# Nanobody variants against a bacterial thioredoxin domain-containing protein

An arginine on a helix is the most distinctive residue of this site on a bacterial thioredoxin domain-containing protein, offering both a charged tip and a long stalk to pack against. All structures and outcomes here are computed, not measured.

Target: MSLEKLDTNTFEQLIYDEGKACLVMFSRKNCHVCQKVTPVLEELRLNYEESFGFYYVDVEEEKTLFQRFSLKGVPQILYFKDGEYKGKMAGDVEDDEVEQMIADVLED

Starting nanobody: EVQLVESGGGLVQPGRSLTLSCAASGFLSLFKELGWYRQAPGKQRELVAAILDGDAFYADSVKGRFTISRDNAKNSIYLQMNSLRPEDTALYYCAAVAKELLGFYWGQGTQVTVSS

This is the structural model for those sequences.
């Protein structure tokens, strides 16, 4: 099961219009660290289903989003709730780090 | 609080031009991104043009016809729309992303209708 891909327009709709509580992984093709992180997020997603969204953006396709957040490489995992950017994680991440950030975002 | 007020919309014939304006309540230097979105009836809102870190970006459907610009002294951004088509009919929104906390803001929109 793979993460749902966003383009700029669906990003704006989900994040800002709908205020979805979620994370978004910024990634690109041929990224070894992204390939390590993707299965971590795919497995975690099963524990949250409707309570927290798991998405990704291809930075080669969505250059304005990559530049908006001043990202300096991939993978970057950005967190959102109620139309607000809540923070990010860069590089290789572990499942417990992601779970803690989700808890922090939802508690806030 | 950021406020954005659009103006300049109206009814125009195909092939004509129109300039949209957006006045911001504060200095444009406070924003990471300034842009225009549009939403046609029954459609998803879409990015039309943006200035992001001094670089201009355009949707493919408007490249070569629309130009985004800014006037820092007037705290305003503009969308020059040339060679208008019926497909450009939409409610046009000014939007901004603040440098602080990357907050996203937009106005209430200005209607552009392109019809014979």
């Amino acid at each position: 099961m793979s993460l749902e891909k966003l383009d700029t327009n669906t990003f704006e709709q989900l994040i800002y219009d709908e205020g979805k509580a979620c994370l978004v992984m910024f990634s690109r093709k041929n990224c070894h660290v992204c390939q390590k992180v993707t299965p971590v997020l795919e497995e975690l997603r099963l524990n949250y289903e409707e309570s927290f969204g798991f998405y990704y953006v291809d930075v080669e396709e969505e250059k304005t989003l990559f530049q908006r957040f001043s990202l300096k490489g991939v993978p970057q995992i950005l967190y959102f709730k109620d139309g607000e950017y809540k923070g990010k994680m860069a590089g290789d991440v572990e499942d417990d780090e992601v779970e803690q950030m989700i808890a922090d975002v939802l508690e806030d | 609080e950021v406020q954005l007020v659009e103006s300049g919309g109206g009814l125009v014939q195909p092939g004509r031009s129109l300039t949209l304006s957006c006045a911001a309540s504060g200095f444009l230097s406070l924003f990471k991104e300034l842009g225009w979105y549009r939403q046609a009836p029954g459609k998803q809102r879409e990015l039309v043009a943006a200035i992001l870190d001094g670089d201009a970006f355009y949707a493919d459907s408007v490249k070569g016809r629309f130009t985004i610009s800014r006037d820092n002294a007037k705290n305003s951004i503009y969308l020059q729309m040339n060679s208008l088509r019926p497909e450009d009919t939409a409610l046009y929104y000014c939007a901004a992303v603040a440098k602080e906390l990357l907050g996203f803001y937009w106005g209430q929109g200005t209607q552009v209708t392109v019809s014979s």

Numbering runs sequentially along each chain, without an antibody scheme, and that arginine is target R68. Each round edits the template, meaning the best design so far.

## 1. E33Y

E33Y in CDR1 is predicted to be very damaging. Binder E33 forms a salt bridge with target R68, whereas the tyrosine variant has no reliable placement on the target. Lost charge, added bulk or both could be responsible.

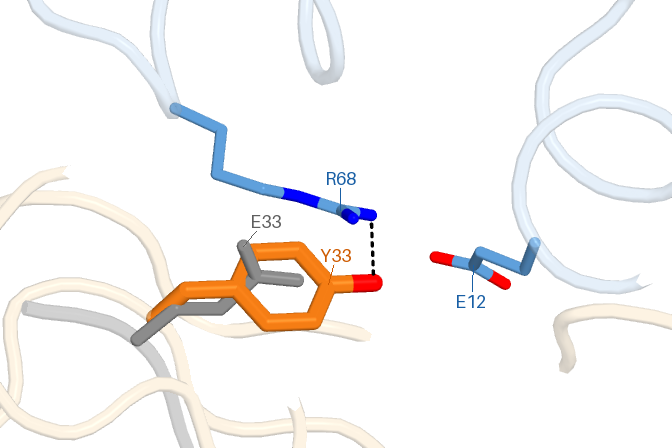
E33Y beside target E12 and R68, with the old side chain gray, the new one orange and target residues blue. Only one of the repeated predictions is pictured each time, with dashes for its possible hydrogen bonds; only those that persist from model to model count as bonds in the text.

## 2. G103R/F104M

The CDR3 pair G103R/F104M ranks better and becomes the template. Glycine has no consistent partner, while arginine forms a salt bridge with target E84. Methionine lies against target E12 and Y16, as phenylalanine does. The new charge pair is a plausible explanation, but neither edit is tested alone.

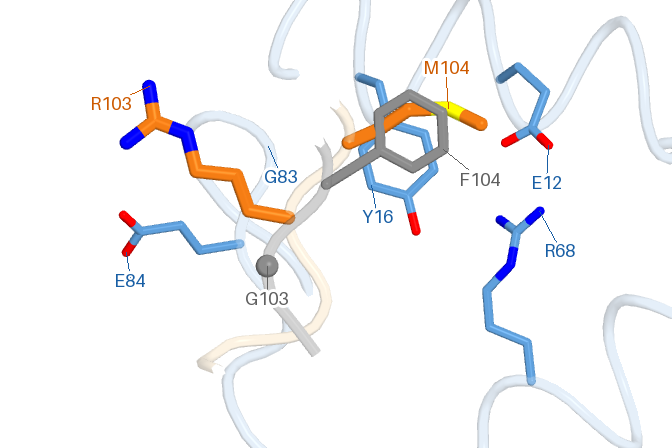
G103R/F104M with target E12, Y16, R68, G83 and E84.

## 3. E33S

E33S is expected to give a much weaker binder. The salt bridge to target R68 goes, and the binding mode becomes uncertain. Since small serine and large tyrosine both fare badly, the negative charge probably matters, even though it sits near target E12, another acid.

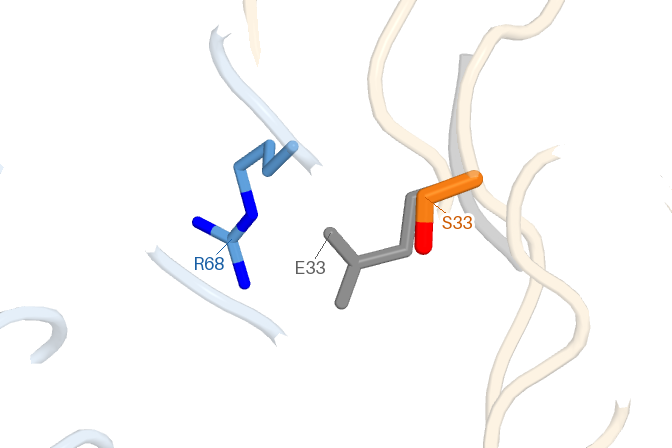
E33S next to target R68.

## 4. L52K/L102G

L52K/L102G is far inferior by the score. In the template, CDR2 L52 rests on target T64, Q67 and R68, and CDR3 L102 on target F69 and Y85. The variant does not dock convincingly. Lysine may repel R68, and glycine removes a hydrophobic side chain, but their effects cannot be separated.

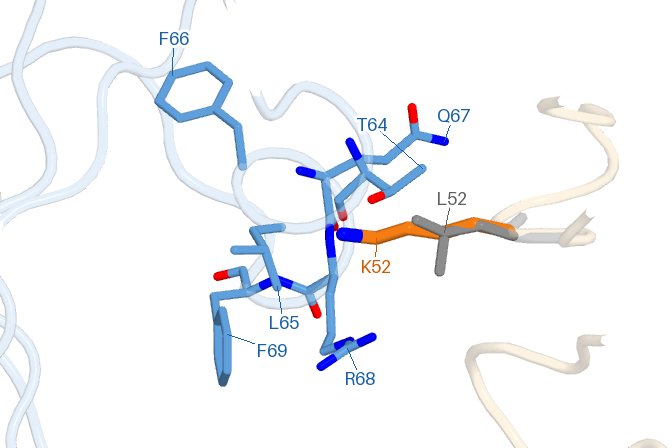
L52K laid onto the template's pose, with target T64 through F69.

## 5. L52I/D53P

L52I/D53P ranks far worse, with no dependable pose. The backbone of binder L52 hydrogen-bonds to target Q67, which binder D53 only grazes. Proline beside a beta-branched residue could distort this part of CDR2, though either edit might suffice.

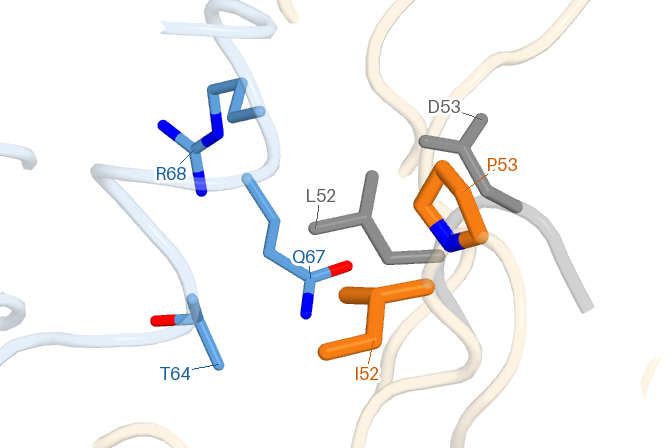
L52I/D53P near target T64, Q67 and R68.

## 6. L102D

L102D is predicted to be severely damaging. Leucine covers target F69 and Y85 while its backbone hydrogen-bonds to target Y16; with aspartate, no credible complex emerges. Burying a carboxylate against aromatic rings is likely costly.

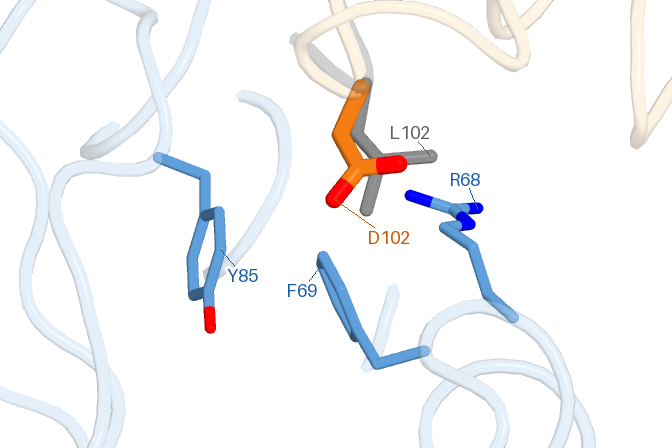
L102D with target R68, F69 and Y85.

## 7. L102I

L102I is inferior by the score. Isoleucine gives up the packing on target F69 and Y85 and only brushes target Y16 and G83. Hydrophobicity alone seems insufficient: branching nearer the backbone may keep the side chain from reaching the rings.

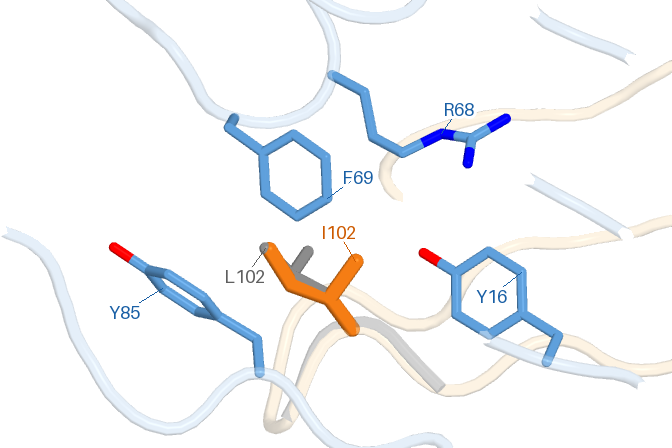
L102I among target Y16, R68, F69 and Y85.

## 8. L52V

L52V is expected to make a stronger binder and is carried forward. Valine keeps the backbone hydrogen bond and packing with target Q67 but drops leucine's contacts with T64 and R68. Meanwhile, binder F57 gains contact with target K63. A shorter side chain may let CDR2 settle more comfortably against the helix.

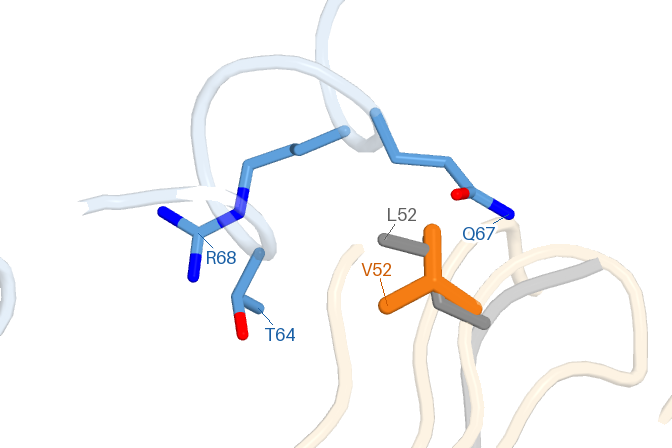
L52V facing target T64, Q67 and R68.

## 9. D55H

D55H in CDR2 ranks worse. Aspartate hydrogen-bonds to target Q67, whereas histidine hardly meets it, and the backbone bond from binder V52 to Q67 also disappears. A compact acceptor may hold the glutamine where both bonds can form.

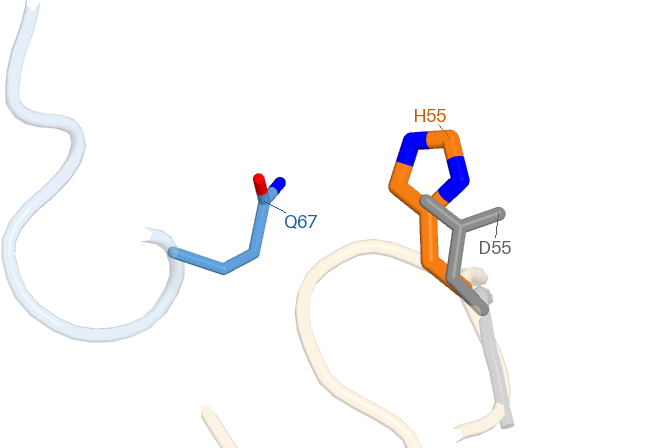
D55H beside target Q67.

## 10. F57H

With F57H in CDR2, a weaker binder is expected. Phenylalanine leans on target K63 and Q67; histidine contacts K63 and T64 and hydrogen-bonds to Q67. Binder Q44 also gains packing on target N9, but binder L101 loses its backbone pairing with target Y85. That distant loss may outweigh the gains.

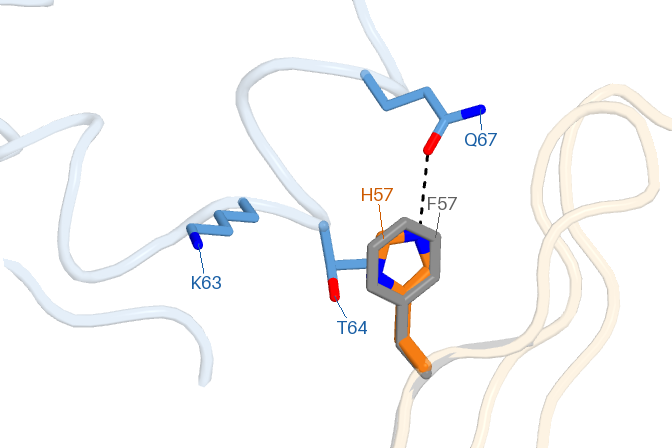
F57H with target K63, T64 and Q67.

## 11. K32A

K32A in CDR1 is predicted to be damaging. Lysine lies along target R68 and hydrogen-bonds to target S70, while alanine keeps only a marginal contact with R68. Both the long stalk and the polar tip probably contribute.

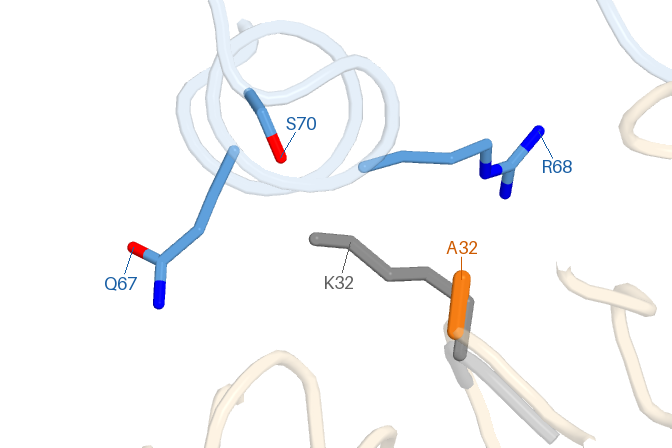
K32A near target Q67, R68 and S70.

## 12. K32F/V52S

K32F/V52S ranks far worse and leaves the pose unresolved. Phenylalanine cannot supply lysine's hydrogen bond to target S70, and serine offers less surface than valine to target Q67. Either loss could contribute.

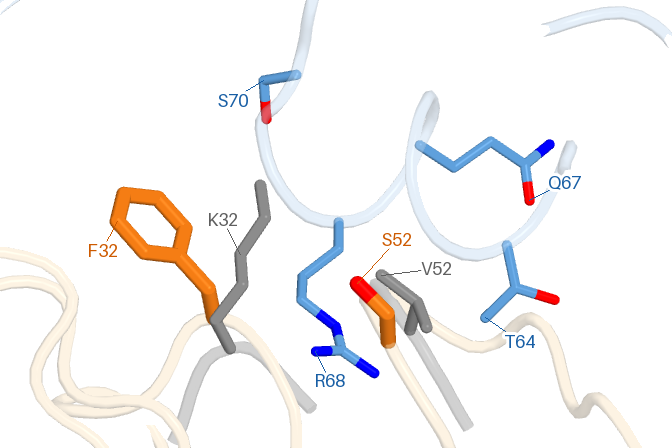
K32F/V52S with target T64, Q67, R68 and S70.

## 13. M104W

M104W is far inferior by the score. Methionine sits against target Y16, but the tryptophan variant finds no reliable fit. Because phenylalanine also packs here in the starting design, the likely problem is the size of the double ring.

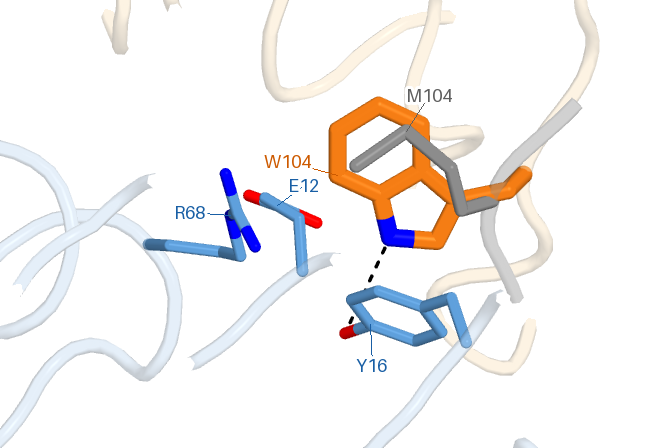
M104W beside target E12, Y16 and R68.

## 14. F57T

F57T is expected to yield a much weaker binder. Ring packing on target K63 and Q67 gives way to a glancing contact with T64, and binder L101 again loses its backbone bond to target Y85. Together with histidine's result, this suggests that the phenyl ring helps orient the whole nanobody.

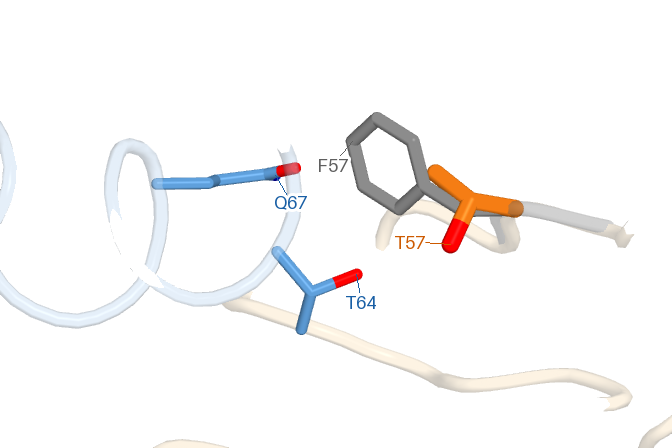
F57T with target T64 and Q67, the old binder laid onto the new pose.

## 15. D55T/F57S

D55T/F57S is predicted to be highly damaging. Threonine has no lasting target contact, and target Q67 loses its hydrogen bonds to binder positions 55 and 52. Serine trades the ring's packing for a hydrogen bond to target T64, which binder L47 now also touches. These gains apparently fall short, though each edit's share is unknown.

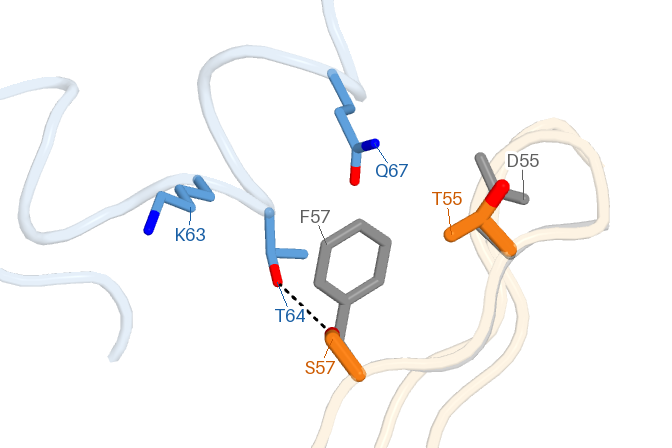
D55T/F57S near target K63, T64 and Q67.

## 16. L102F

L102F is predicted to be advantageous and joins the template. Phenylalanine retains the packing on target F69 and Y85 and extends it to R68. Its backbone hydrogen-bonds to target Y16, as leucine's does in an earlier template, and binder L101 gains contact with target E84. A broad, flat ring seems to fill this aromatic patch better than leucine or isoleucine.

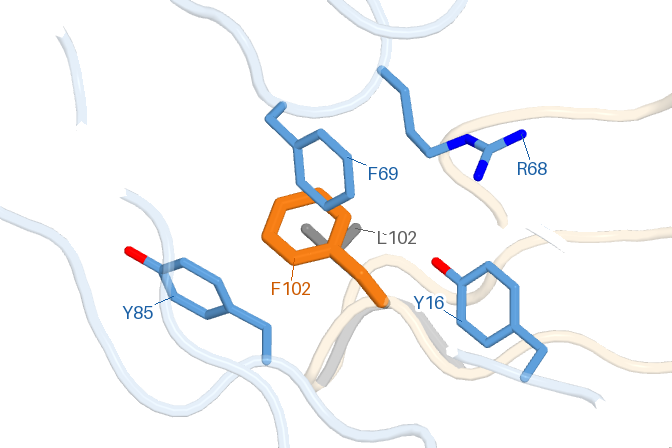
L102F among target Y16, R68, F69 and Y85.

## 17. D53M

D53M ranks far worse. Aspartate only skims target Q67 and S70. Methionine packs against Q67, and binder M104 gains contact with target E12, but binder K32 comes off target R68. The contacts do not readily explain so large a drop.

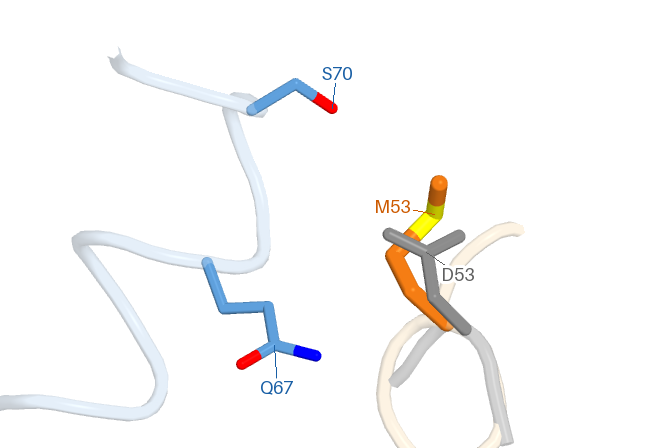
D53M beside target Q67 and S70.

## What the predictions favor

The best design carries L52V/L102F/G103R/F104M. It ranks far better than the start, and its interface is predicted with confidence.

Final nanobody: EVQLVESGGGLVQPGRSLTLSCAASGFLSLFKELGWYRQAPGKQRELVAAIVDGDAFYADSVKGRFTISRDNAKNSIYLQMNSLRPEDTALYYCAAVAKELFRMYWGQGTQVTVSS

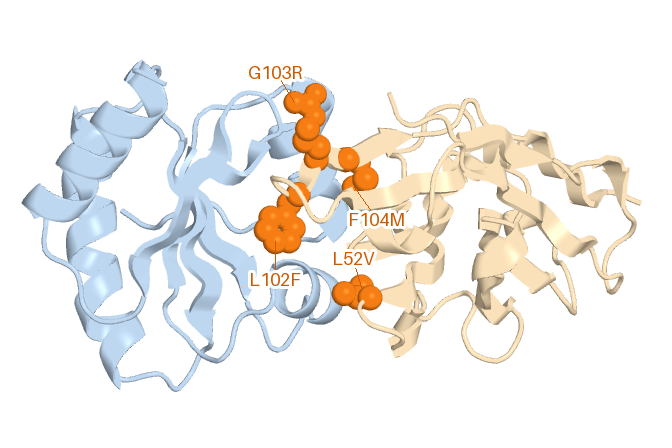
The final complex, with the target pale blue, the binder pale orange and side chains that differ from the start as orange spheres.

Around target R68, the predictions favor glutamate at binder position 33 for the salt bridge, with binder V97 and K32 packing on the arginine and K32 also bonding to target S70. Along target K63, T64 and Q67, they favor valine at 52, aspartate as an acceptor at 55 and a phenyl ring at 57. Binder D53 appears worth keeping despite its sparse contacts.

In CDR3, the preferred arrangement has phenylalanine at 102 against target R68, F69 and Y85, and the backbone of 101 paired with Y85. Arginine at 103 facing target E84 and methionine at 104 on target Y16 are supported as a pair. Framework Y37, R45 and L47 meet target E12, D17 and N9 respectively, although no round tests them.

The predictions argue against removing the charge at 33, shortening 32, placing histidine at 55 or polar residues at 57, using aspartate or isoleucine at 102, and enlarging 104 to tryptophan.